Scientist: The target is thioredoxin reductase (NADPH), or a domain of it: MKTEKLVVYGAPWCGDCVRAKHILNKNSVPHTWIDISEDEEAVAKVKDINEGRQIIPTLIFPDGSVLVEPSNSELLKKLDALSMI

The starting design is an 84-residue minibinder: SRMALFRASIKRIAEIMRKHYPSPEYEEEIREAARKFAELLVLDSADEAIEGLEFPIKTAKRDRARGMAQDLLAHAREVKVILQ

This is the structural model for those sequences.
């Protein structure tokens, strides 16, 4: 498969990650969850996306576009625009 | 025992998360996150758990995310003292 699922970088101590994950689960959006607390390579990726800053949740969509720390409204709008809901 | 502390920590972490994210719709995600953080804190490395909380305290854009991180830090410090 050339198209990957939505990838979500998060951590268990991250409340906005919990909230974003709930939106994805509620709307049956397939996604890969990557816990940065267990993965140095994932930390490096998140920092690369965010100009050197470790900012989560960071969401990478199948079209390559990125949302960082989105509100529920921003996340739902993006999912709708990509026809993922 | 360490397992008793682990179980108590899961409960306390979930209570903290519910305080800041009070909608009952988050309950499944909160339980999963609370268990995972308690695993890191009690069963793996209290120092690593505490270090991870620095980021949301300093960089999260939403007050409730920082507030939750501050409450989790207080709990993590208590656990670290108990574990020596």
């Amino acid at each position: 498969m050339k198209t990957e699922k939505l990838v979500v970088y998060g951590a268990p101590w991250c409340g906005d990650c919990v909230r974003a994950k709930h939106i994805l689960n509620k709307n049956s959006v397939p996604h890969t969850w990557i816990d940065i607390s267990e993965d140095e390579e994932a930390v490096a990726k998140v920092k690369d996306i965010n100009e050197g800053r470790q900012i989560i949740p960071t969401l990478i969509f199948p079209d390559g576009s990125v949302l960082v720390e989105p509100s529920n409204s921003e996340l739902l709008k993006k999912l709708d625009a990509l026809s993922m809901i | 025992s360490r397992m008793a502390l682990f179980r108590a920590s899961i409960k306390r972490i979930a209570e903290i998360m519910r305080k800041h994210y009070p909608s009952p719709e988050y309950e499944e995600e909160i339980r999963e996150a609370a268990r995972k953080f308690a695993e890191l804190l009690v069963l793996d490395s209290a120092d690593e758990a505490i270090e991870g909380l620095e980021f949301p305290i300093k960089t999260a854009k939403r007050d409730r995310a920082r507030g939750m991180a501050q409450d989790l830090l207080a709990h993590a410090r208590e656990v670290k003292v108990i574990l020596q």

What does the site look like?

Colleague: Target P12, W13, C14 and G15 form a largely nonpolar patch, covered by binder residues including F37, M68 and L72. Around it lies a polar rim: target D16, R19, K21, H22 and N25 along a helix, with S37, E38, Q54 and E69 elsewhere. All the structures and outcomes here are computed, and none has been checked by experiment.

Scientist: Let's call the best design so far the parent. What does L72V in helix 4 do?

Colleague: It ranks far lower. Binder L72 rests against target W13, and the valine variant has no reliable placement. Valine is shorter and less suited to a helix, so it may fail to reach the ring or support the fold.

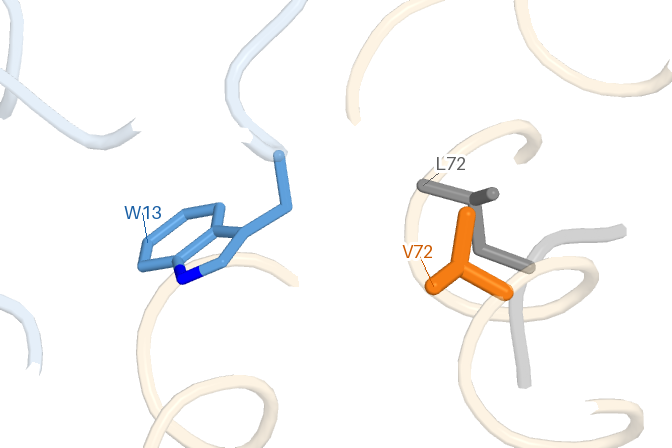
L72V beside target W13, with the old side chain gray, the new one orange and target residues blue. Dashes in these pictures mark polar contacts in a single prediction; the text goes by what most predictions agree on, which may be fewer bonds.

Scientist: And Y21F, in a binder loop?

Colleague: That is a much poorer predicted binder. The tyrosine lies against target G15 and hydrogen-bonds to both the backbone and side chain of D16. With phenylalanine, the complex is uncertain. Only the hydroxyl is removed, which suggests its hydrogen bonds help anchor the loop.

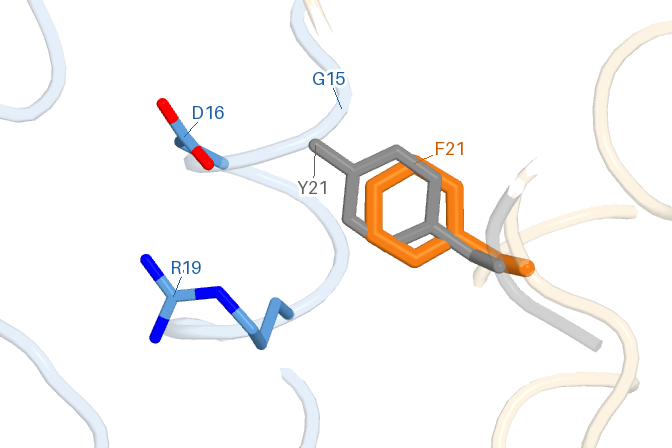
Y21F with target G15, D16 and R19.

Scientist: How does E25N in helix 2 fare?

Colleague: The modelled interaction gets much weaker. Binder E25 touches target H22 and hydrogen-bonds to it through both backbone and side chain. Asparagine is shorter and uncharged, so it may hold the histidine poorly, but there is no dependable structure to inspect.

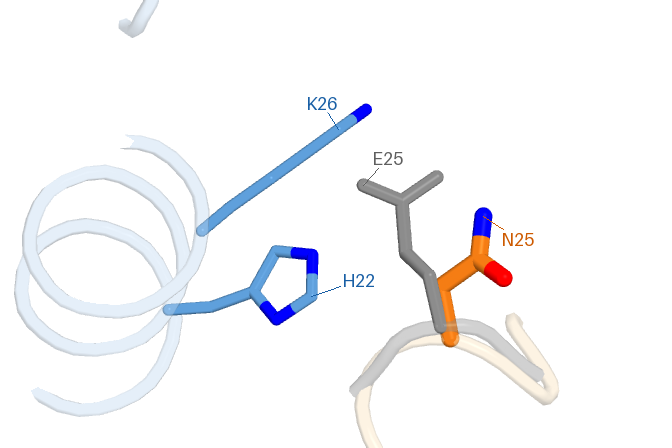
E25N with target H22 and K26.

Scientist: What about Y26I in helix 2 together with F55Q in helix 3?

Colleague: The pair ranks far lower. Binder Y26 spans target R19 and H22, whereas isoleucine reaches only H22. Binder F55 leans on target Q54, which glutamine merely grazes. Other contacts shift, including a new salt bridge from binder E25 to target K26. Losing two broad rings plausibly outweighs that gain, though this step cannot separate their effects.

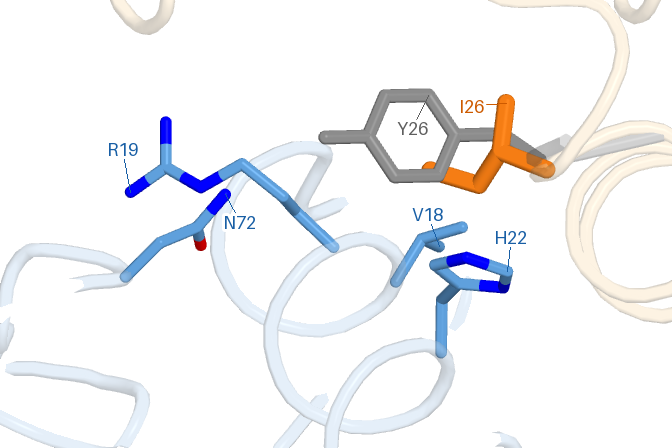
Y26I with target V18, R19, H22 and N72.

Scientist: What happens with D44R in helix 2?

Colleague: It is expected to enhance affinity. The aspartate has no consistent target contact, while arginine forms a salt bridge with target E38 and a hydrogen bond to the backbone of S37. A long, positive side chain appears to suit this acidic edge. D44R is carried forward.

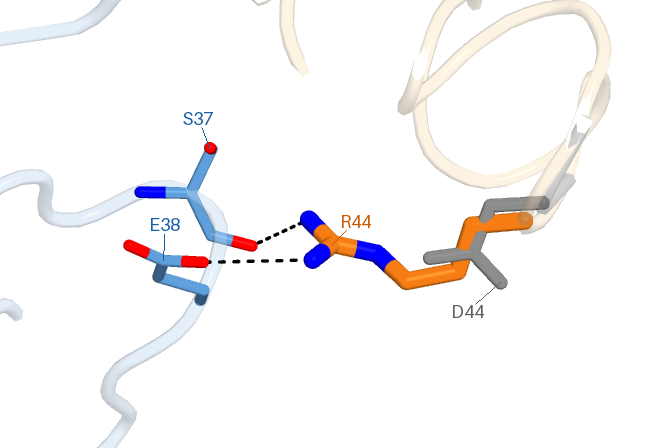
D44R with target S37 and E38.

Scientist: And L53A in helix 3?

Colleague: It ranks higher and joins the parent. Leucine sits against target W13, while alanine only brushes it, so the contacts alone don't explain the gain. A smaller side chain might let neighbouring binder residues settle around the ring.

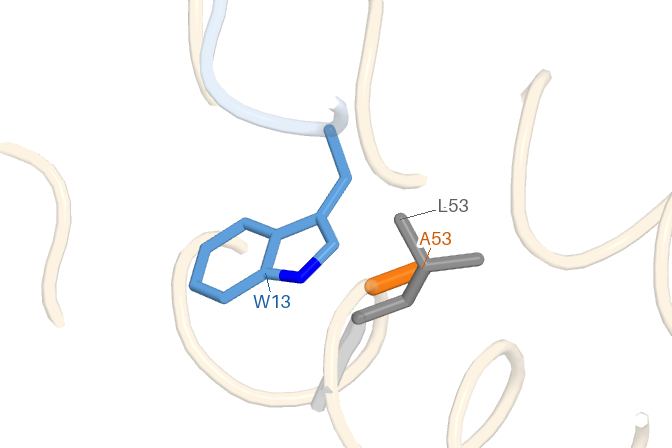
L53A with target W13.

Scientist: How about R62K, in the loop after helix 3?

Colleague: It is a far poorer predicted binder. Both residues form a salt bridge with target D16, hydrogen-bond to the backbone of E69 and sit near the like charge of R19. These unchanged contacts leave the drop unexplained. Arginine's flat, branched tip may serve two partners with better geometry than lysine's single amine.

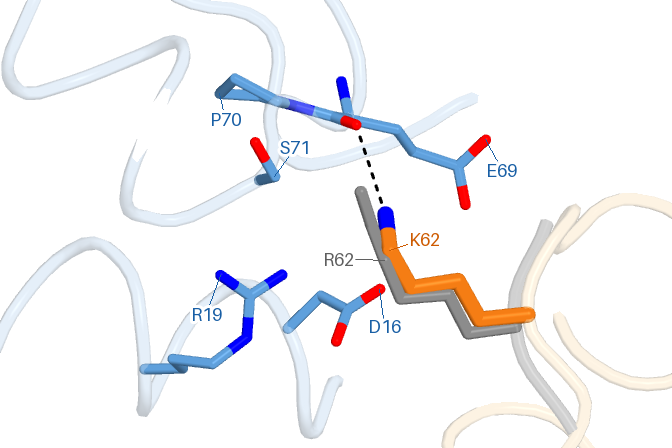
R62K with target D16, R19, E69, P70 and S71.

Scientist: What comes of pairing E29H and R44E, both in helix 2?

Colleague: They are expected to reduce affinity sharply. Binder E29 lies against target K21 and H22 and hydrogen-bonds to H22 and N25. Binder R44 only skims target S37 and E38 in this comparison, so its contacts vary. The variant cannot be placed with confidence. Histidine may disrupt the hydrogen bonds, glutamate may repel target E38, or both.

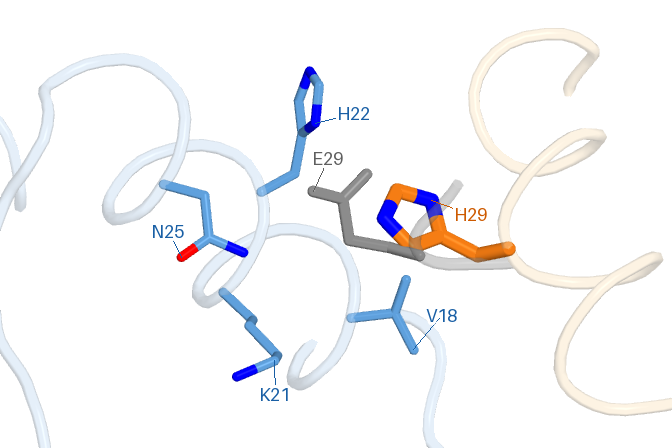
E29H with target V18, K21, H22 and N25.

Scientist: And R64Q in helix 4?

Colleague: It ranks about the same, so the parent stays. Binder R64 is near the positive target R19 in the starting design, but here neither arginine nor glutamine makes a lasting contact. Binder A33 also loses touch with target P12, at no evident cost.

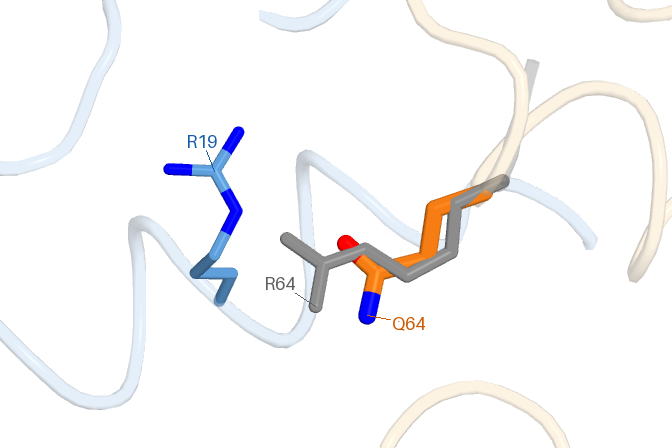
R64Q with target R19.

Scientist: What about E29W in helix 2 with K61H in the loop after helix 3?

Colleague: The modelled interaction becomes far weaker. In the parent, E29 engages target K21, H22 and N25, while binder K61 touches target E69 and hydrogen-bonds to it through its own backbone. No trustworthy arrangement emerges for the variant. Bulky tryptophan probably fits the polar site poorly, but neither replacement of E29 comes alone, so the blame is uncertain.

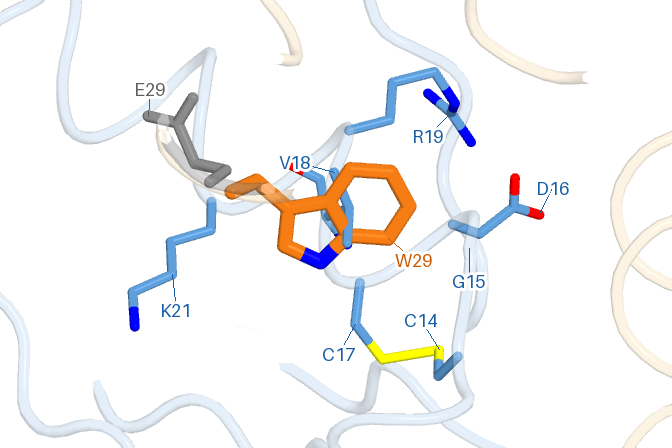
E29W laid onto the earlier design's pose, with target C14 through R19 and K21.

Scientist: How does Y26W in helix 2 compare?

Colleague: It ranks far below the parent. Tryptophan keeps the contact with target H22 but loses R19, just as isoleucine does. A new hydrogen bond from binder Y21 to the backbone of target G15 doesn't compensate. Since both a smaller and a larger residue miss R19, tyrosine's particular shape seems to matter.

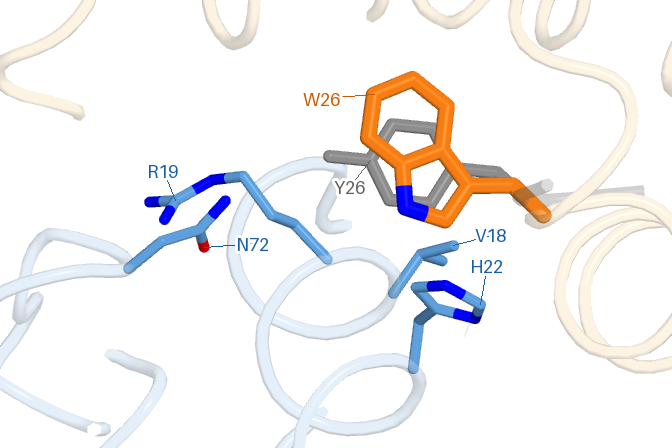
Y26W with target V18, R19, H22 and N72.

Scientist: And F55Y with P56E, neighbours in helix 3?

Colleague: Together they give a better predicted binder, and both are kept. Tyrosine preserves phenylalanine's contact with target Q54 and adds a hydrogen bond to its backbone. Proline touches only target W13, whereas glutamate also reaches C14. Elsewhere, binder Y21 gains a hydrogen bond to the backbone of target G15, and binder A33 leaves target P12. The added hydroxyl, the longer reach or a helix freed of proline could each help, so neither replacement gets sole credit.

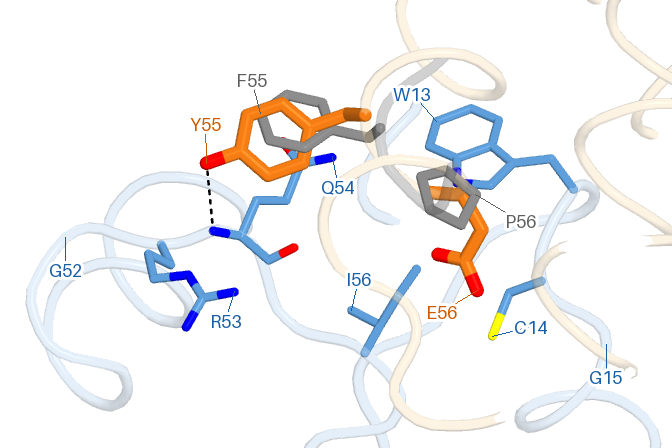
F55Y and P56E with target W13, C14, G15, G52, R53, Q54 and I56.

Scientist: What about Y55I in helix 3 plus H75F in helix 4?

Colleague: Predicted affinity is essentially unchanged, and neither is kept. Isoleucine still lies against target Q54 but lacks the backbone hydrogen bond. Binder position 75 has no regular target contact either way. This suggests that covering Q54 matters more than hydrogen-bonding to it.

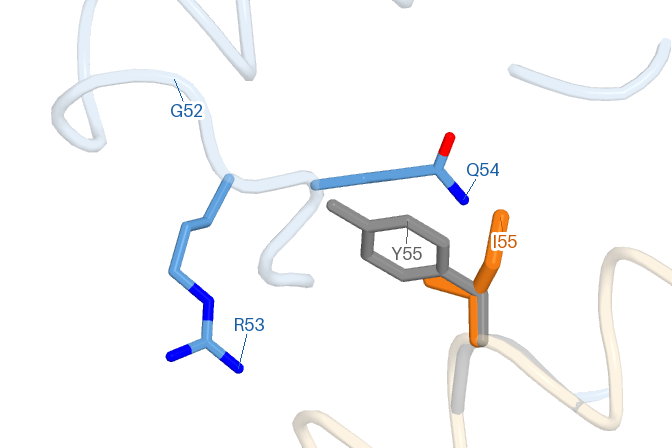
Y55I with target G52, R53 and Q54.

Scientist: How does E56P in helix 3 fare alongside R62N in the following loop?

Colleague: That step ranks much lower. Proline keeps target W13 but gives up C14. Asparagine hydrogen-bonds to target D16, losing arginine's salt bridge and its bond to the E69 backbone. Hydrogen bonds also shift at binder Y21 and K61, and Y55 loses its own. Given the R62K result, losing arginine is a likely cause, though proline may contribute.

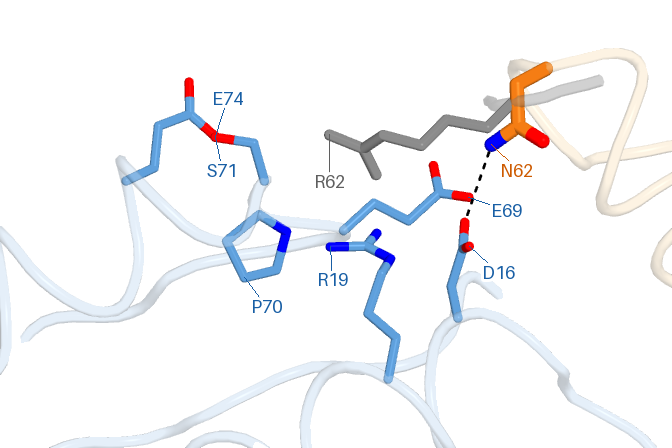
R62N with target D16, R19, E69, P70, S71 and E74.

Scientist: And K61Q, in that same loop?

Colleague: The modelled interaction stays about level, and the parent keeps lysine. Glutamine no longer rests against target E69, but the hydrogen bond from the binder's backbone survives. That bond needs no particular side chain, which may explain the tolerance.

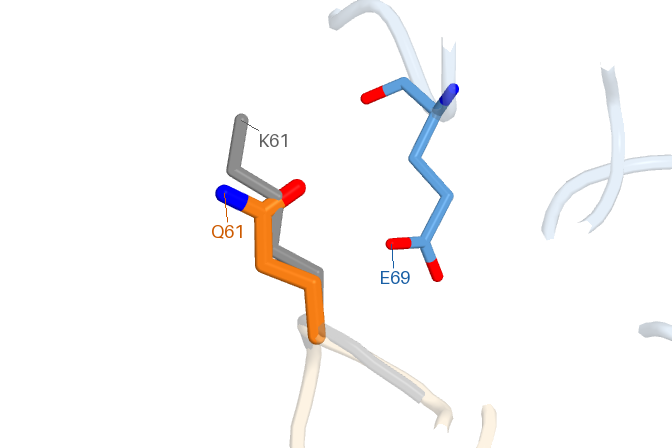
K61Q with target E69.

Scientist: What does F37L in helix 2 do?

Colleague: It ranks roughly even with the parent and isn't carried forward. Leucine covers target P12 and W13 as phenylalanine does, so a nonpolar side chain without a ring seems sufficient. Binder Y21 loses its hydrogen bond to target G15, and binder M68 its contact with target C14, with little apparent effect.

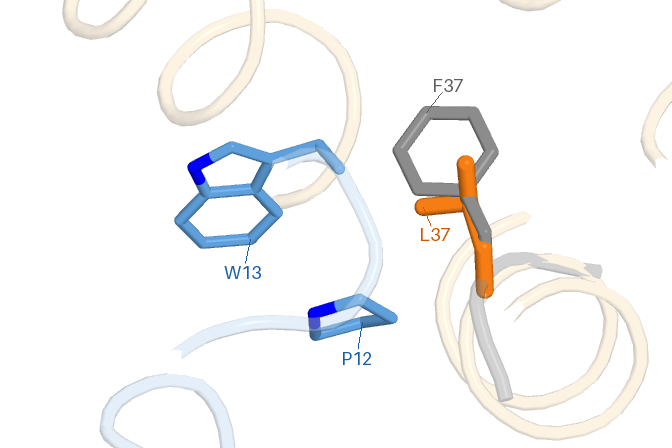
F37L with target P12 and W13.

Scientist: Which design ranks highest overall?

Colleague: The one carrying D44R, L53A, F55Y and P56E. It ranks far above the start, and its interface is predicted with confidence.

Its sequence is: SRMALFRASIKRIAEIMRKHYPSPEYEEEIREAARKFAELLVLRSADEAIEGAEYEIKTAKRDRARGMAQDLLAHAREVKVILQ

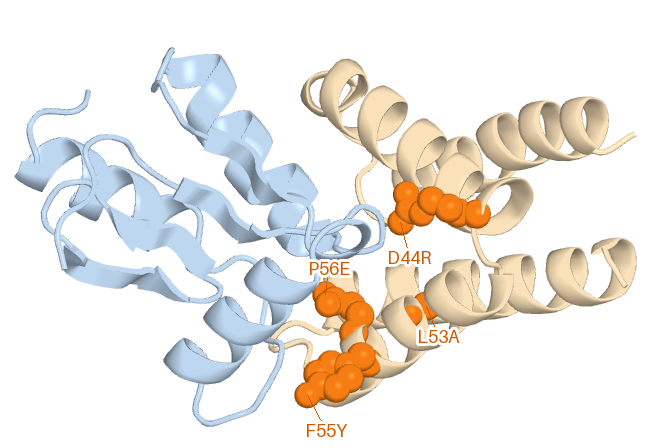
The whole final complex, with the target pale blue, the binder pale orange and side chains that differ from the start as orange spheres.

Scientist: So what does this target want from a binder?

Colleague: The predictions favor fitted nonpolar cover around target P12 and W13: leucine rather than valine at binder position 72, phenylalanine or leucine at 37, and a small alanine at 53. They also favor glutamate at 56, reaching target C14, together with a residue at 55 that covers target Q54, such as tyrosine or isoleucine.

On the rim, they favor binder Y21 with its hydroxyl near target G15 and D16, binder Y26 across target R19 and H22, and binder E25 against target H22. Glutamate at binder position 29 probably belongs with them. Arginine is preferred at binder position 44, facing target E38, and at 62, linking target D16 and E69. Binder positions 61 and 64 tolerate glutamine.

The main thing to avoid is assuming that a similar side chain will do at these anchors. Y21F, E25N, Y26W, R62K and L72V look modest, yet each alone gives a far poorer predicted binder.